# Designing a minibinder for a LysR substrate-binding domain

The target was a LysR substrate-binding domain-containing protein from Actinomycetes.

Target sequence: MTPGRRALRIDVVSRRIAPASILHAFYQQHPGIELDVVTLINADAASALAEVNAGTLDATFRSLRDSARKVPSGLRSARVIDDRHELLVGPRHPLAKAKTVTLAELADHPIWMPGVTDPEPAGYYHDLAKTFGLTIDTIGPSFGIEALLAEIADSTRLATFHGEGSRYLWPESYDLRRIPVVRPTPVYPLSVIWRADNPHPVLANFLKYLHTRYQATAGEDVWAPDWAR

Starting binder: MKYTDLKSENYFRAIEARLDPDNFDDQIIYEFYYKIYMSDEPMTKEELDALLEKYGVTFKQFRKIHKKFVRKLYGLR

Structure prediction before any mutation:
Amino acid sequence: MTPGRRALRIDVVSRRIAPASILHAFYQQHPGIELDVVTLINADAASALAEVNAGTLDATFRSLRDSARKVPSGLRSARVIDDRHELLVGPRHPLAKAKTVTLAELADHPIWMPGVTDPEPAGYYHDLAKTFGLTIDTIGPSFGIEALLAEIADSTRLATFHGEGSRYLWPESYDLRRIPVVRPTPVYPLSVIWRADNPHPVLANFLKYLHTRYQATAGEDVWAPDWAR
Amino acid sequence: MKYTDLKSENYFRAIEARLDPDNFDDQIIYEFYYKIYMSDEPMTKEELDALLEKYGVTFKQFRKIHKKFVRKLYGLR
């Protein structure tokens, strides 16, 4: 063991979503490594990439959209997570007893996602709604999904989206139902971005872990916007 | 493994800014959301029950207080 080796420093966007869970699983398989897990306030993709380029982060997870957000020279990227969408509803919602739901079945059930203002997720849900004829209301302030779940839990009308890899916290008494969306399953795509010449000894192992996991979990009958290809 | 979660802190501070520290109902809401955003662990039923007992409110009363706050927070009817 090399005492004093610096920690691998990784931005996971939010500790409640798939990158954080996946990084935790990696840590459990490699308990001798040092990890600093961070999230960034209001950092856009460009700001996160600048920190990776400067070496203040070893890696970040972002959804890469269009050529304006292409990875700068010296950085590398790979799509490593397709986070599968689930519908999240309270026990009295009309769909609460469904085992699965299709996007067509959601057309008459408004999806409430207030405060989705970052360009990447806002663009994603715009494309999803347009492609499948959904009503997805993103208007309103952002307090994180946890705050809005109190309203979802009591609603007979509203639903929201939840990622299969998400671990948002809510009381058991809400009795929320997680219903897989199928035929197709919308996936939220996330890429890992790192500096090609990063010397950190654990990074290569982490990247291999992500790649192997992604190949093993790649699904069929999924949807993502054209820009995610 | 070490977490620095500025995003959760920011969400909590935004909720905190909507609370009156002298209001009894808002004190309950403060503690509930502090646990939600500032903790690494899910709030258990036992932890929620203890919070409600501390303030002498039933779960039904808490849900009414909480729903009123959330609707105000989002500008709902």
């Amino acid at each position: 063991m090399t005492p004093g080796r610096r920690a691998l420093r990784i931005d996971v966007v939010s500790r409640r979503i798939a990158p954080a869970s996946i990084l935790h699983a990696f840590y459990q398989q490699h308990p001798g490594i040092e990890l600093d897990v961070v999230t960034l306030i209001n950092a856009d993709a460009a700001s996160a990439l600048a920190e990776v380029n400067a070496g203040t982060l070893d890696a970040t997870f972002r959804s890469l959209r269009d050529s304006a957000r292409k990875v700068p020279s010296g950085l590398r990227s790979a799509r490593v997570i397709d986070d599968r969408h689930e519908l999240l509803v309270g026990p009295r919602h009309p769909l609460a007893k469904a085992k699965t739901v299709t996007l067509a079945e959601l057309a008459d059930h408004p999806i409430w996602m207030p405060g989705v203002t970052d360009p990447e997720p806002a663009g994603y849900y715009h494309d999803l709604a347009k492609t499948f004829g959904l009503t997805i209301d993103t208007i309103g302030p952002s307090f994180g999904i946890e705050a809005l779940l109190a309203e979802i839990a009591d609603s007979t009308r509203l639903a929201t989206f939840h990622g299969e890899g998400s671990r948002y916290l809510w009381p058991e008494s809400y009795d929320l139902r997680r219903i897989p969306v199928v035929r197709p399953t919308p996936v939220y795509p996330l890429s890992v971005i790192w500096r090609a010449d990063n010397p950190h000894p654990v990074l290569a192992n982490f990247l291999k872990y992500l790649h192997t996991r992604y190949q093993a979990t790649a699904g069929e009958d999924v949807w993502a916007p054209d820009w995610a290809r | 493994m070490k977490y620095t979660d500025l995003k959760s802190e920011n969400y909590f501070r935004a909720i905190e800014a909507r609370l009156d520290p002298d209001n009894f109902d808002d004190q309950i809401i403060y503690e509930f959301y502090y646990k939600i955003y500032m903790s690494d662990e899910p709030m258990t039923k036992e932890e929620l029950d203890a919070l409600l007992e501390k303030y002498g409110v039933t779960f039904k009363q808490f849900r009414k207080i909480h729903k009123k706050f959330v609707r105000k927070l989002y500008g709902l009817r």

All structures and binding effects here are computed predictions, not measurements, and they may be mistaken.

## The two ends of the binder

The first trial, p.Leu6Lys in the binder's first helix, was predicted to bind about as well as the starting design, which remained the running best. Both residues hydrogen-bonded through their backbone to target Thr39 and packed against target Ile41. Lysine's long hydrocarbon stem could plausibly stand in for leucine.

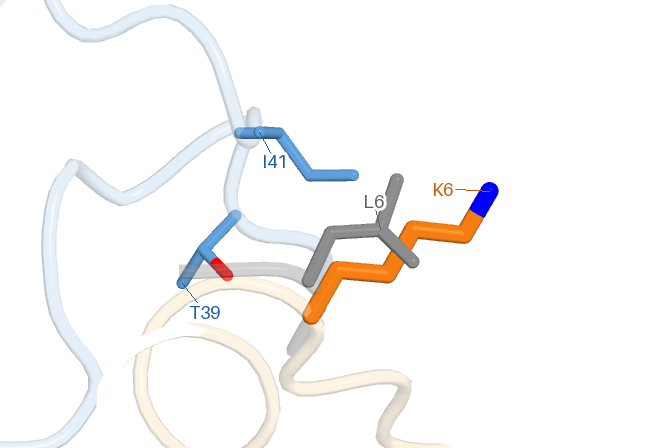
The p.Leu6Lys site with target Thr39 and Ile41; close-ups show the old side chain in gray, the new one in orange and target residues in blue. In every panel, a dashed line is a polar contact in that particular model; some don't hold up in repeat predictions, and the text doesn't count them.

In the C-terminal loop, p.Leu76Met was neither favored nor disfavored by the calculation. Methionine, another flexible hydrophobic residue, rested against target Trp112 and Glu151 just as leucine had.

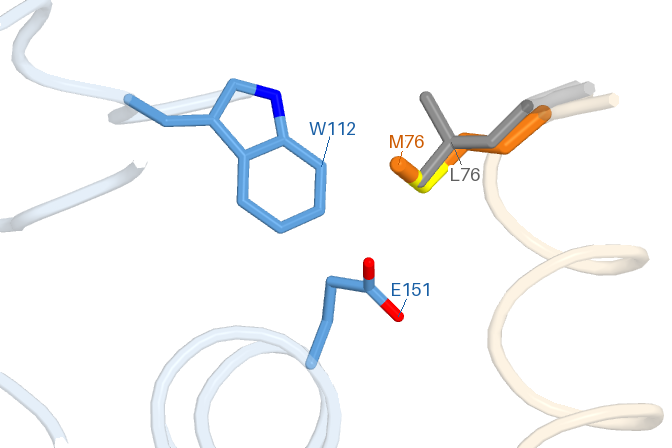
The p.Leu76Met site with target Trp112 and Glu151.

## Around the target's Phe143

Pairing p.His66Asn with p.Tyr74Leu in the fourth helix left predicted binding about the same. Binder Tyr74 had touched target Trp112, Pro114, Pro141, Phe143, Ala147 and Leu148, whereas the smaller leucine reached only Trp112 and Leu148. Asn66 traded packing on target Ala150 for a hydrogen bond to target Tyr174, so a gain may have offset a loss.

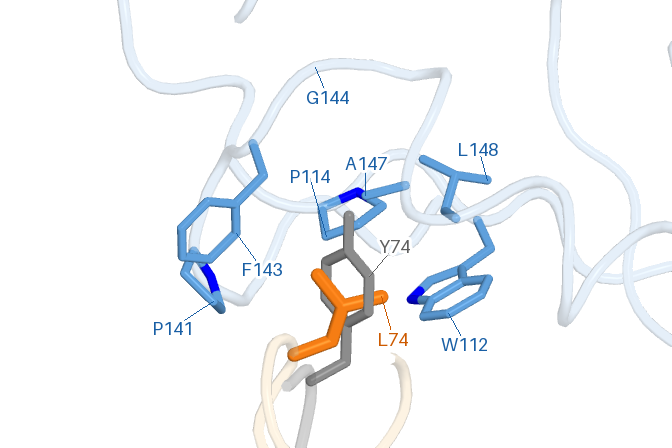
The p.Tyr74Leu site with target residues including Trp112, Phe143 and Leu148.

With p.Arg18Phe in the first helix, the design was expected to be an equally good binder. Both side chains lay against target Phe143, and an aromatic partner apparently offered that ring no more than arginine did.

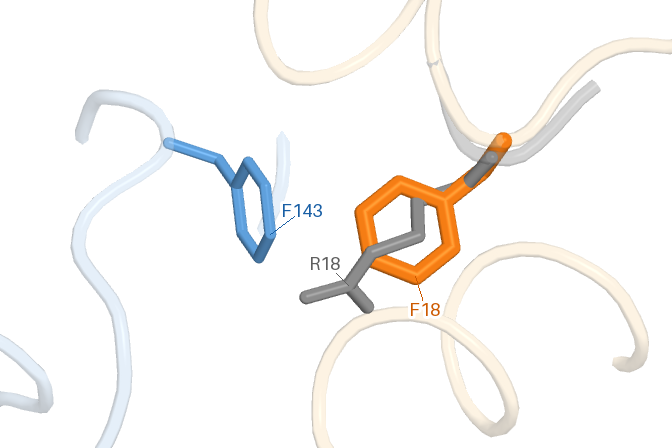
The p.Arg18Phe site with target Phe143.

The combination of p.Leu48Ile in the third helix and p.Leu73Phe in the fourth was predicted to bind far more weakly. Position 48 only grazed the target before and after, and Phe73 still contacted target Phe143. Elsewhere, binder Asp5 and Leu6 lost hydrogen bonds to target Thr39. A bulkier residue at 73 may have shifted the binder, but this trial alone could not assign the blame.

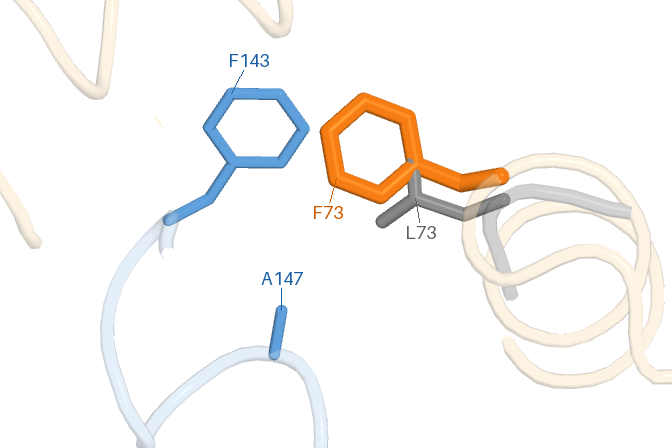
The p.Leu73Phe site with target Phe143 and Ala147.

Trying p.Leu48Ile with p.Tyr74Phe instead gave no real change in predicted binding. Ile48 packed against target Pro171. Phe74 kept tyrosine's packing partners but lost the hydrogen bond to the backbone of target Leu148, suggesting that the hydroxyl was dispensable. Since Ile48 was tolerated here, Phe73 became the likelier cause of the previous drop.

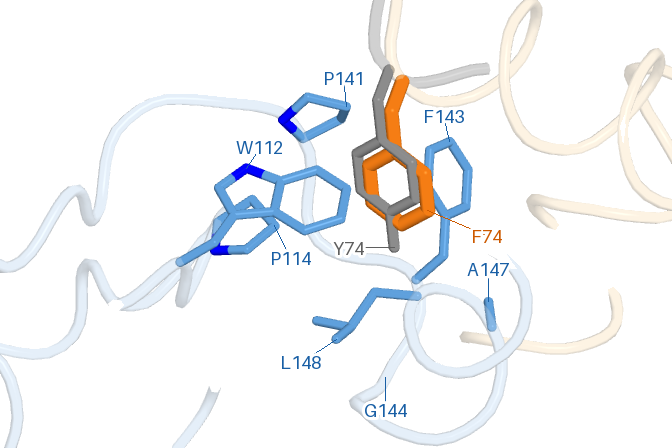
The p.Tyr74Phe site with target residues including Trp112, Pro114, Phe143 and Leu148.

## The loop beside the target's Arg15

A design carrying p.Asp40Ser and p.Lys45Arg was predicted to bind neither better nor worse. Serine gave up the salt bridge from binder Asp40 to target Arg15, while position 45, in the third helix, stayed positive and only brushed target Glu172. The bridge seemed to be worth little, perhaps because water competes for such charges.

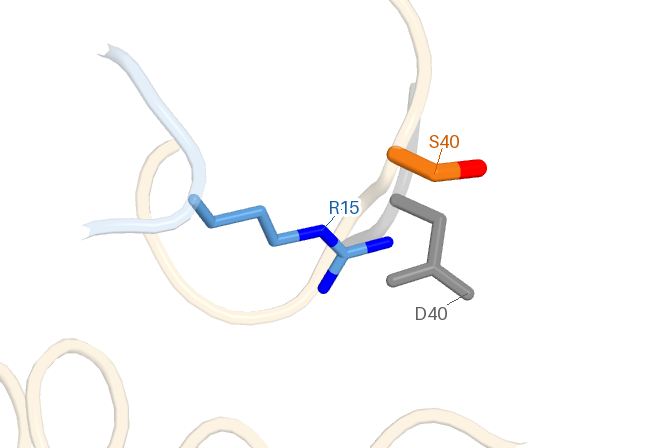
The p.Asp40Ser site with target Arg15.

Next door, p.Ser39Asn made little difference to the calculation. Binder Ser39 had formed a backbone hydrogen bond with target Arg16; asparagine lost it and made only marginal contact with target Arg15. The starting design was still the running best.

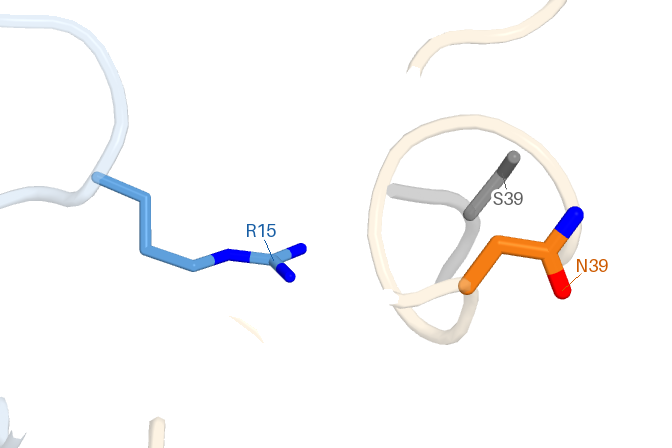
The p.Ser39Asn site with target Arg15.

## Facing the target's Glu151 and Asp154

The fourth-helix mutation p.Lys67Arg was predicted to bind more tightly and became the running best. Lysine had hardly reached target Glu151 and Asp154, but arginine formed a salt bridge with the former and packed against the latter. Its longer reach and broad guanidinium group probably suited this acidic patch. Farther away, binder Thr4 and Tyr11 gained hydrogen bonds to target Asp36 and Ser142, respectively.

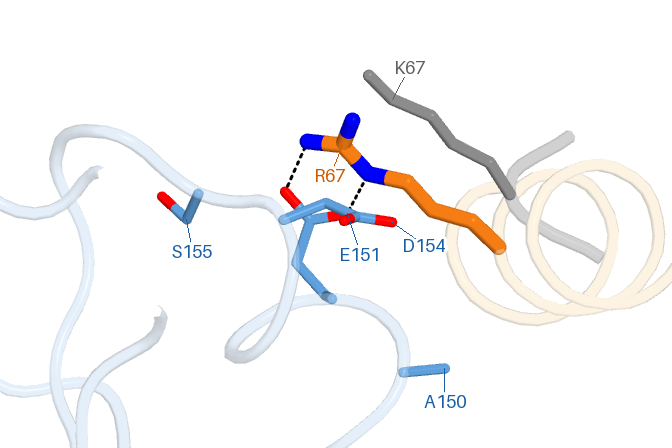
The p.Lys67Arg site with target Ala150, Glu151, Asp154 and Ser155.

At the same position, p.Arg67Tyr was expected to be a weaker binder, so arginine stayed. Tyrosine touched both acidic target residues but could not form the salt bridge. Taken with the lysine result, this suggested that the site rewarded a positive charge that actually reached target Glu151.

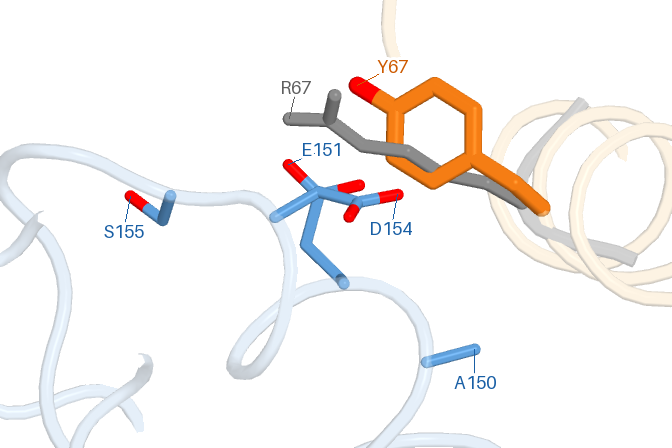
The p.Arg67Tyr site with target Ala150, Glu151, Asp154 and Ser155.

## Along the target's exposed strand

Together, the first-helix mutations p.Leu6Ala and p.Ala14Val were predicted to bind about as tightly as the running best. Even alanine kept the backbone hydrogen bond to target Thr39 and the contact with target Ile41. Val14, like the alanine before it, sat against target Phe143, and its added bulk found no new partner.

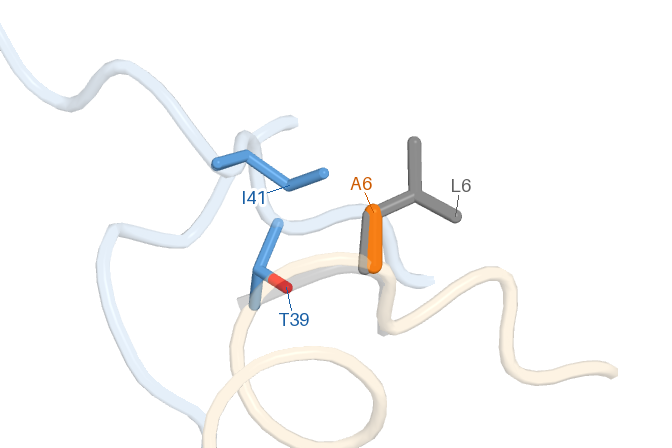
The p.Leu6Ala site with target Thr39 and Ile41.

The calculation was indifferent to p.Lys7Gln. Glutamine preserved lysine's hydrogen bonds to the backbone of target Val13 and to target Thr39, and added contact with target Ser14. A neutral hydrogen-bond donor seemed to serve as well as a charged one.

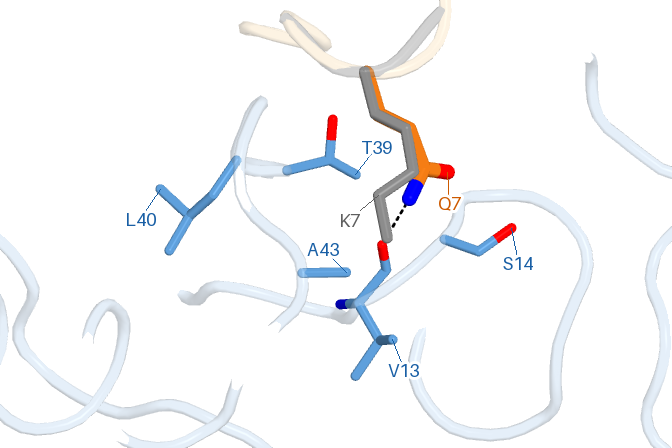
The p.Lys7Gln site with target residues including Val13, Ser14 and Thr39.

Predicted binding also held steady with p.Leu6Tyr. The ring added packing on target Leu40, although binder Thr4 lost its hydrogen bond to target Asp36. Leucine, lysine, alanine and tyrosine had now all been tolerated at position 6, which suggested that its backbone bond to target Thr39 mattered more than its side chain.

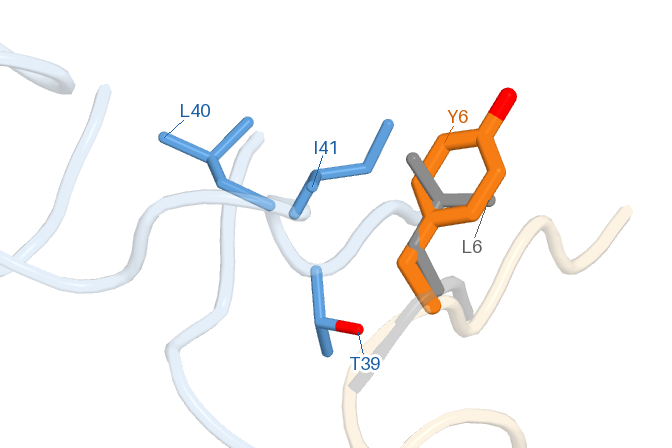
The p.Leu6Tyr site with target Thr39, Leu40 and Ile41.

In the binder's short strand, p.Tyr3Ile was expected to bind much as before. Isoleucine stayed against target Arg15 but lost tyrosine's contact with target Val37. The backbone pairing between the binder and target strands survived, which may explain the tolerance.

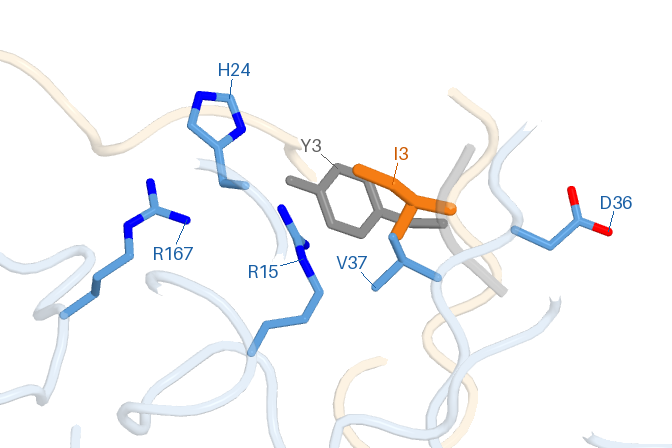
The p.Tyr3Ile site with target residues including Arg15 and Val37.

## The target's Pro171 to Tyr174

The third-helix mutation p.Leu48Ser left the prediction essentially level. Leucine had packed against target Pro171, which the small, polar serine scarcely touched, so that hydrophobic contact appeared to contribute little. The running best still carried only p.Lys67Arg.

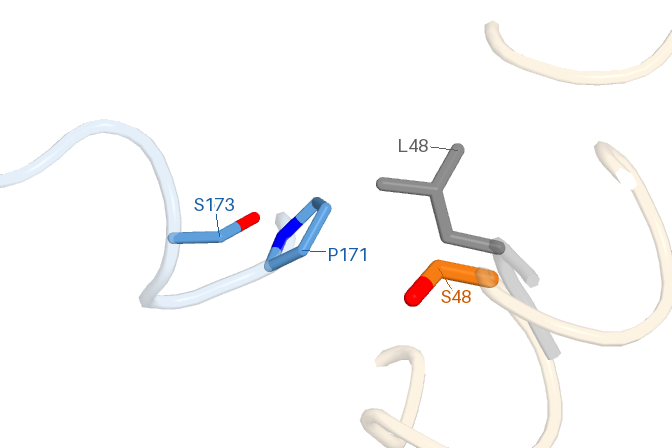
The p.Leu48Ser site with target Pro171 and Ser173.

Combining p.Phe32Tyr in the second helix with p.Lys45Asp in the third was favored by the calculation, and both entered the running best. Tyr32 kept contact with target Pro171 but lost target Trp170. Where Lys45 had only skimmed target Ser173, aspartate hydrogen-bonded to that residue and to the backbones of target Glu172 and Ser173. A short carboxylate is a good acceptor for backbone amides, which may have outweighed repulsion from target Glu172. Neither mutation was tried alone, so the credit could not be divided.

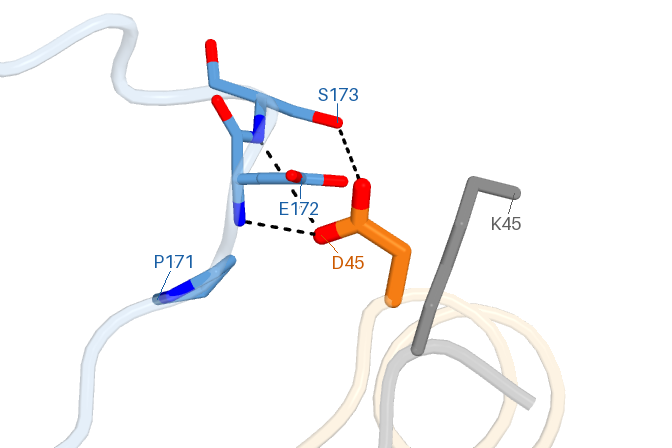
The p.Lys45Asp site with target Pro171, Glu172 and Ser173.

The design with p.Phe59Ile in the fourth helix was predicted to bind better and took over as the running best. Phenylalanine had packed against target Ser173 and Tyr174, while isoleucine made only glancing contact with Ser173. Binder Arg63 gained a hydrogen bond to that serine's backbone, as binder Asp45 lost its bonds to the same residue. Binder Ser39 and Asp40 gained backbone hydrogen bonds to target Arg15, though the Asp40 salt bridge disappeared. Removing the ring may have let the binder settle differently, since the local packing did not explain the gain.

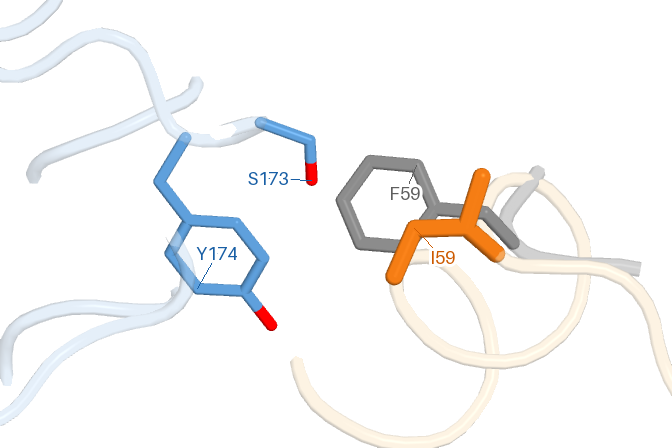
The p.Phe59Ile site with target Ser173 and Tyr174.

## The fourth helix against the target's Phe143

On its own, p.Leu73Tyr was strongly disfavored by the calculation and was not kept. Tyrosine contacted target Phe143 just as leucine had, so the contacts did not account for the drop. Both designs with an aromatic residue at 73 had fared far worse, however, suggesting too little room for a rigid ring.

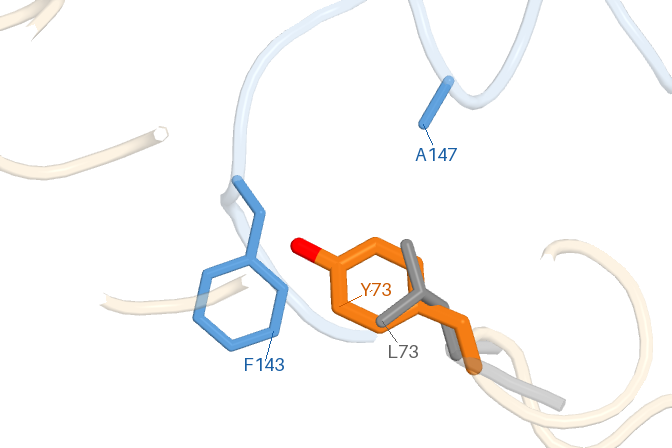
The p.Leu73Tyr site with target Phe143 and Ala147.

## What this target wants from a binder

The best design overall carried p.Phe32Tyr, p.Lys45Asp, p.Phe59Ile and p.Lys67Arg. It was predicted to bind far better than the starting design, with a confidently modelled interface.

Final binder: MKYTDLKSENYFRAIEARLDPDNFDDQIIYEYYYKIYMSDEPMTDEELDALLEKYGVTIKQFRKIHRKFVRKLYGLR

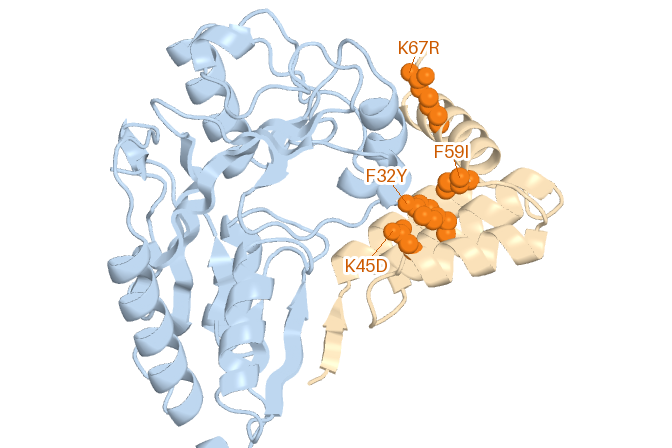
The final complex, with the target in pale blue, the binder in pale orange and side chains that differ from the start as orange spheres.

The predictions favored a binder anchored in several regions. Binder residues 2 to 7 ran along target Leu35 to Thr39, held largely by backbone hydrogen bonds, and the side chains tried at 3, 6 and 7 made little difference. Binder Tyr11, Ala14, Ile15, Arg18 and Leu73 surrounded target Phe143, with Tyr74 and Leu76 extending the packing to target Trp112. Hydrophobic side chains suited 74 and 76, while leucine was the preferred residue at 73.

Against target Glu151 and Asp154, the calculation favored arginine at binder position 67, alongside the untested salt bridges from binder Arg63 and Arg71. Near target Pro171 to Tyr174, it favored binder Tyr32 and Asp45 as a pair, and isoleucine over phenylalanine at 59.

The predictions argued against trading the binder's Arg67 salt bridge for packing alone and, most strongly, against putting an aromatic ring at position 73.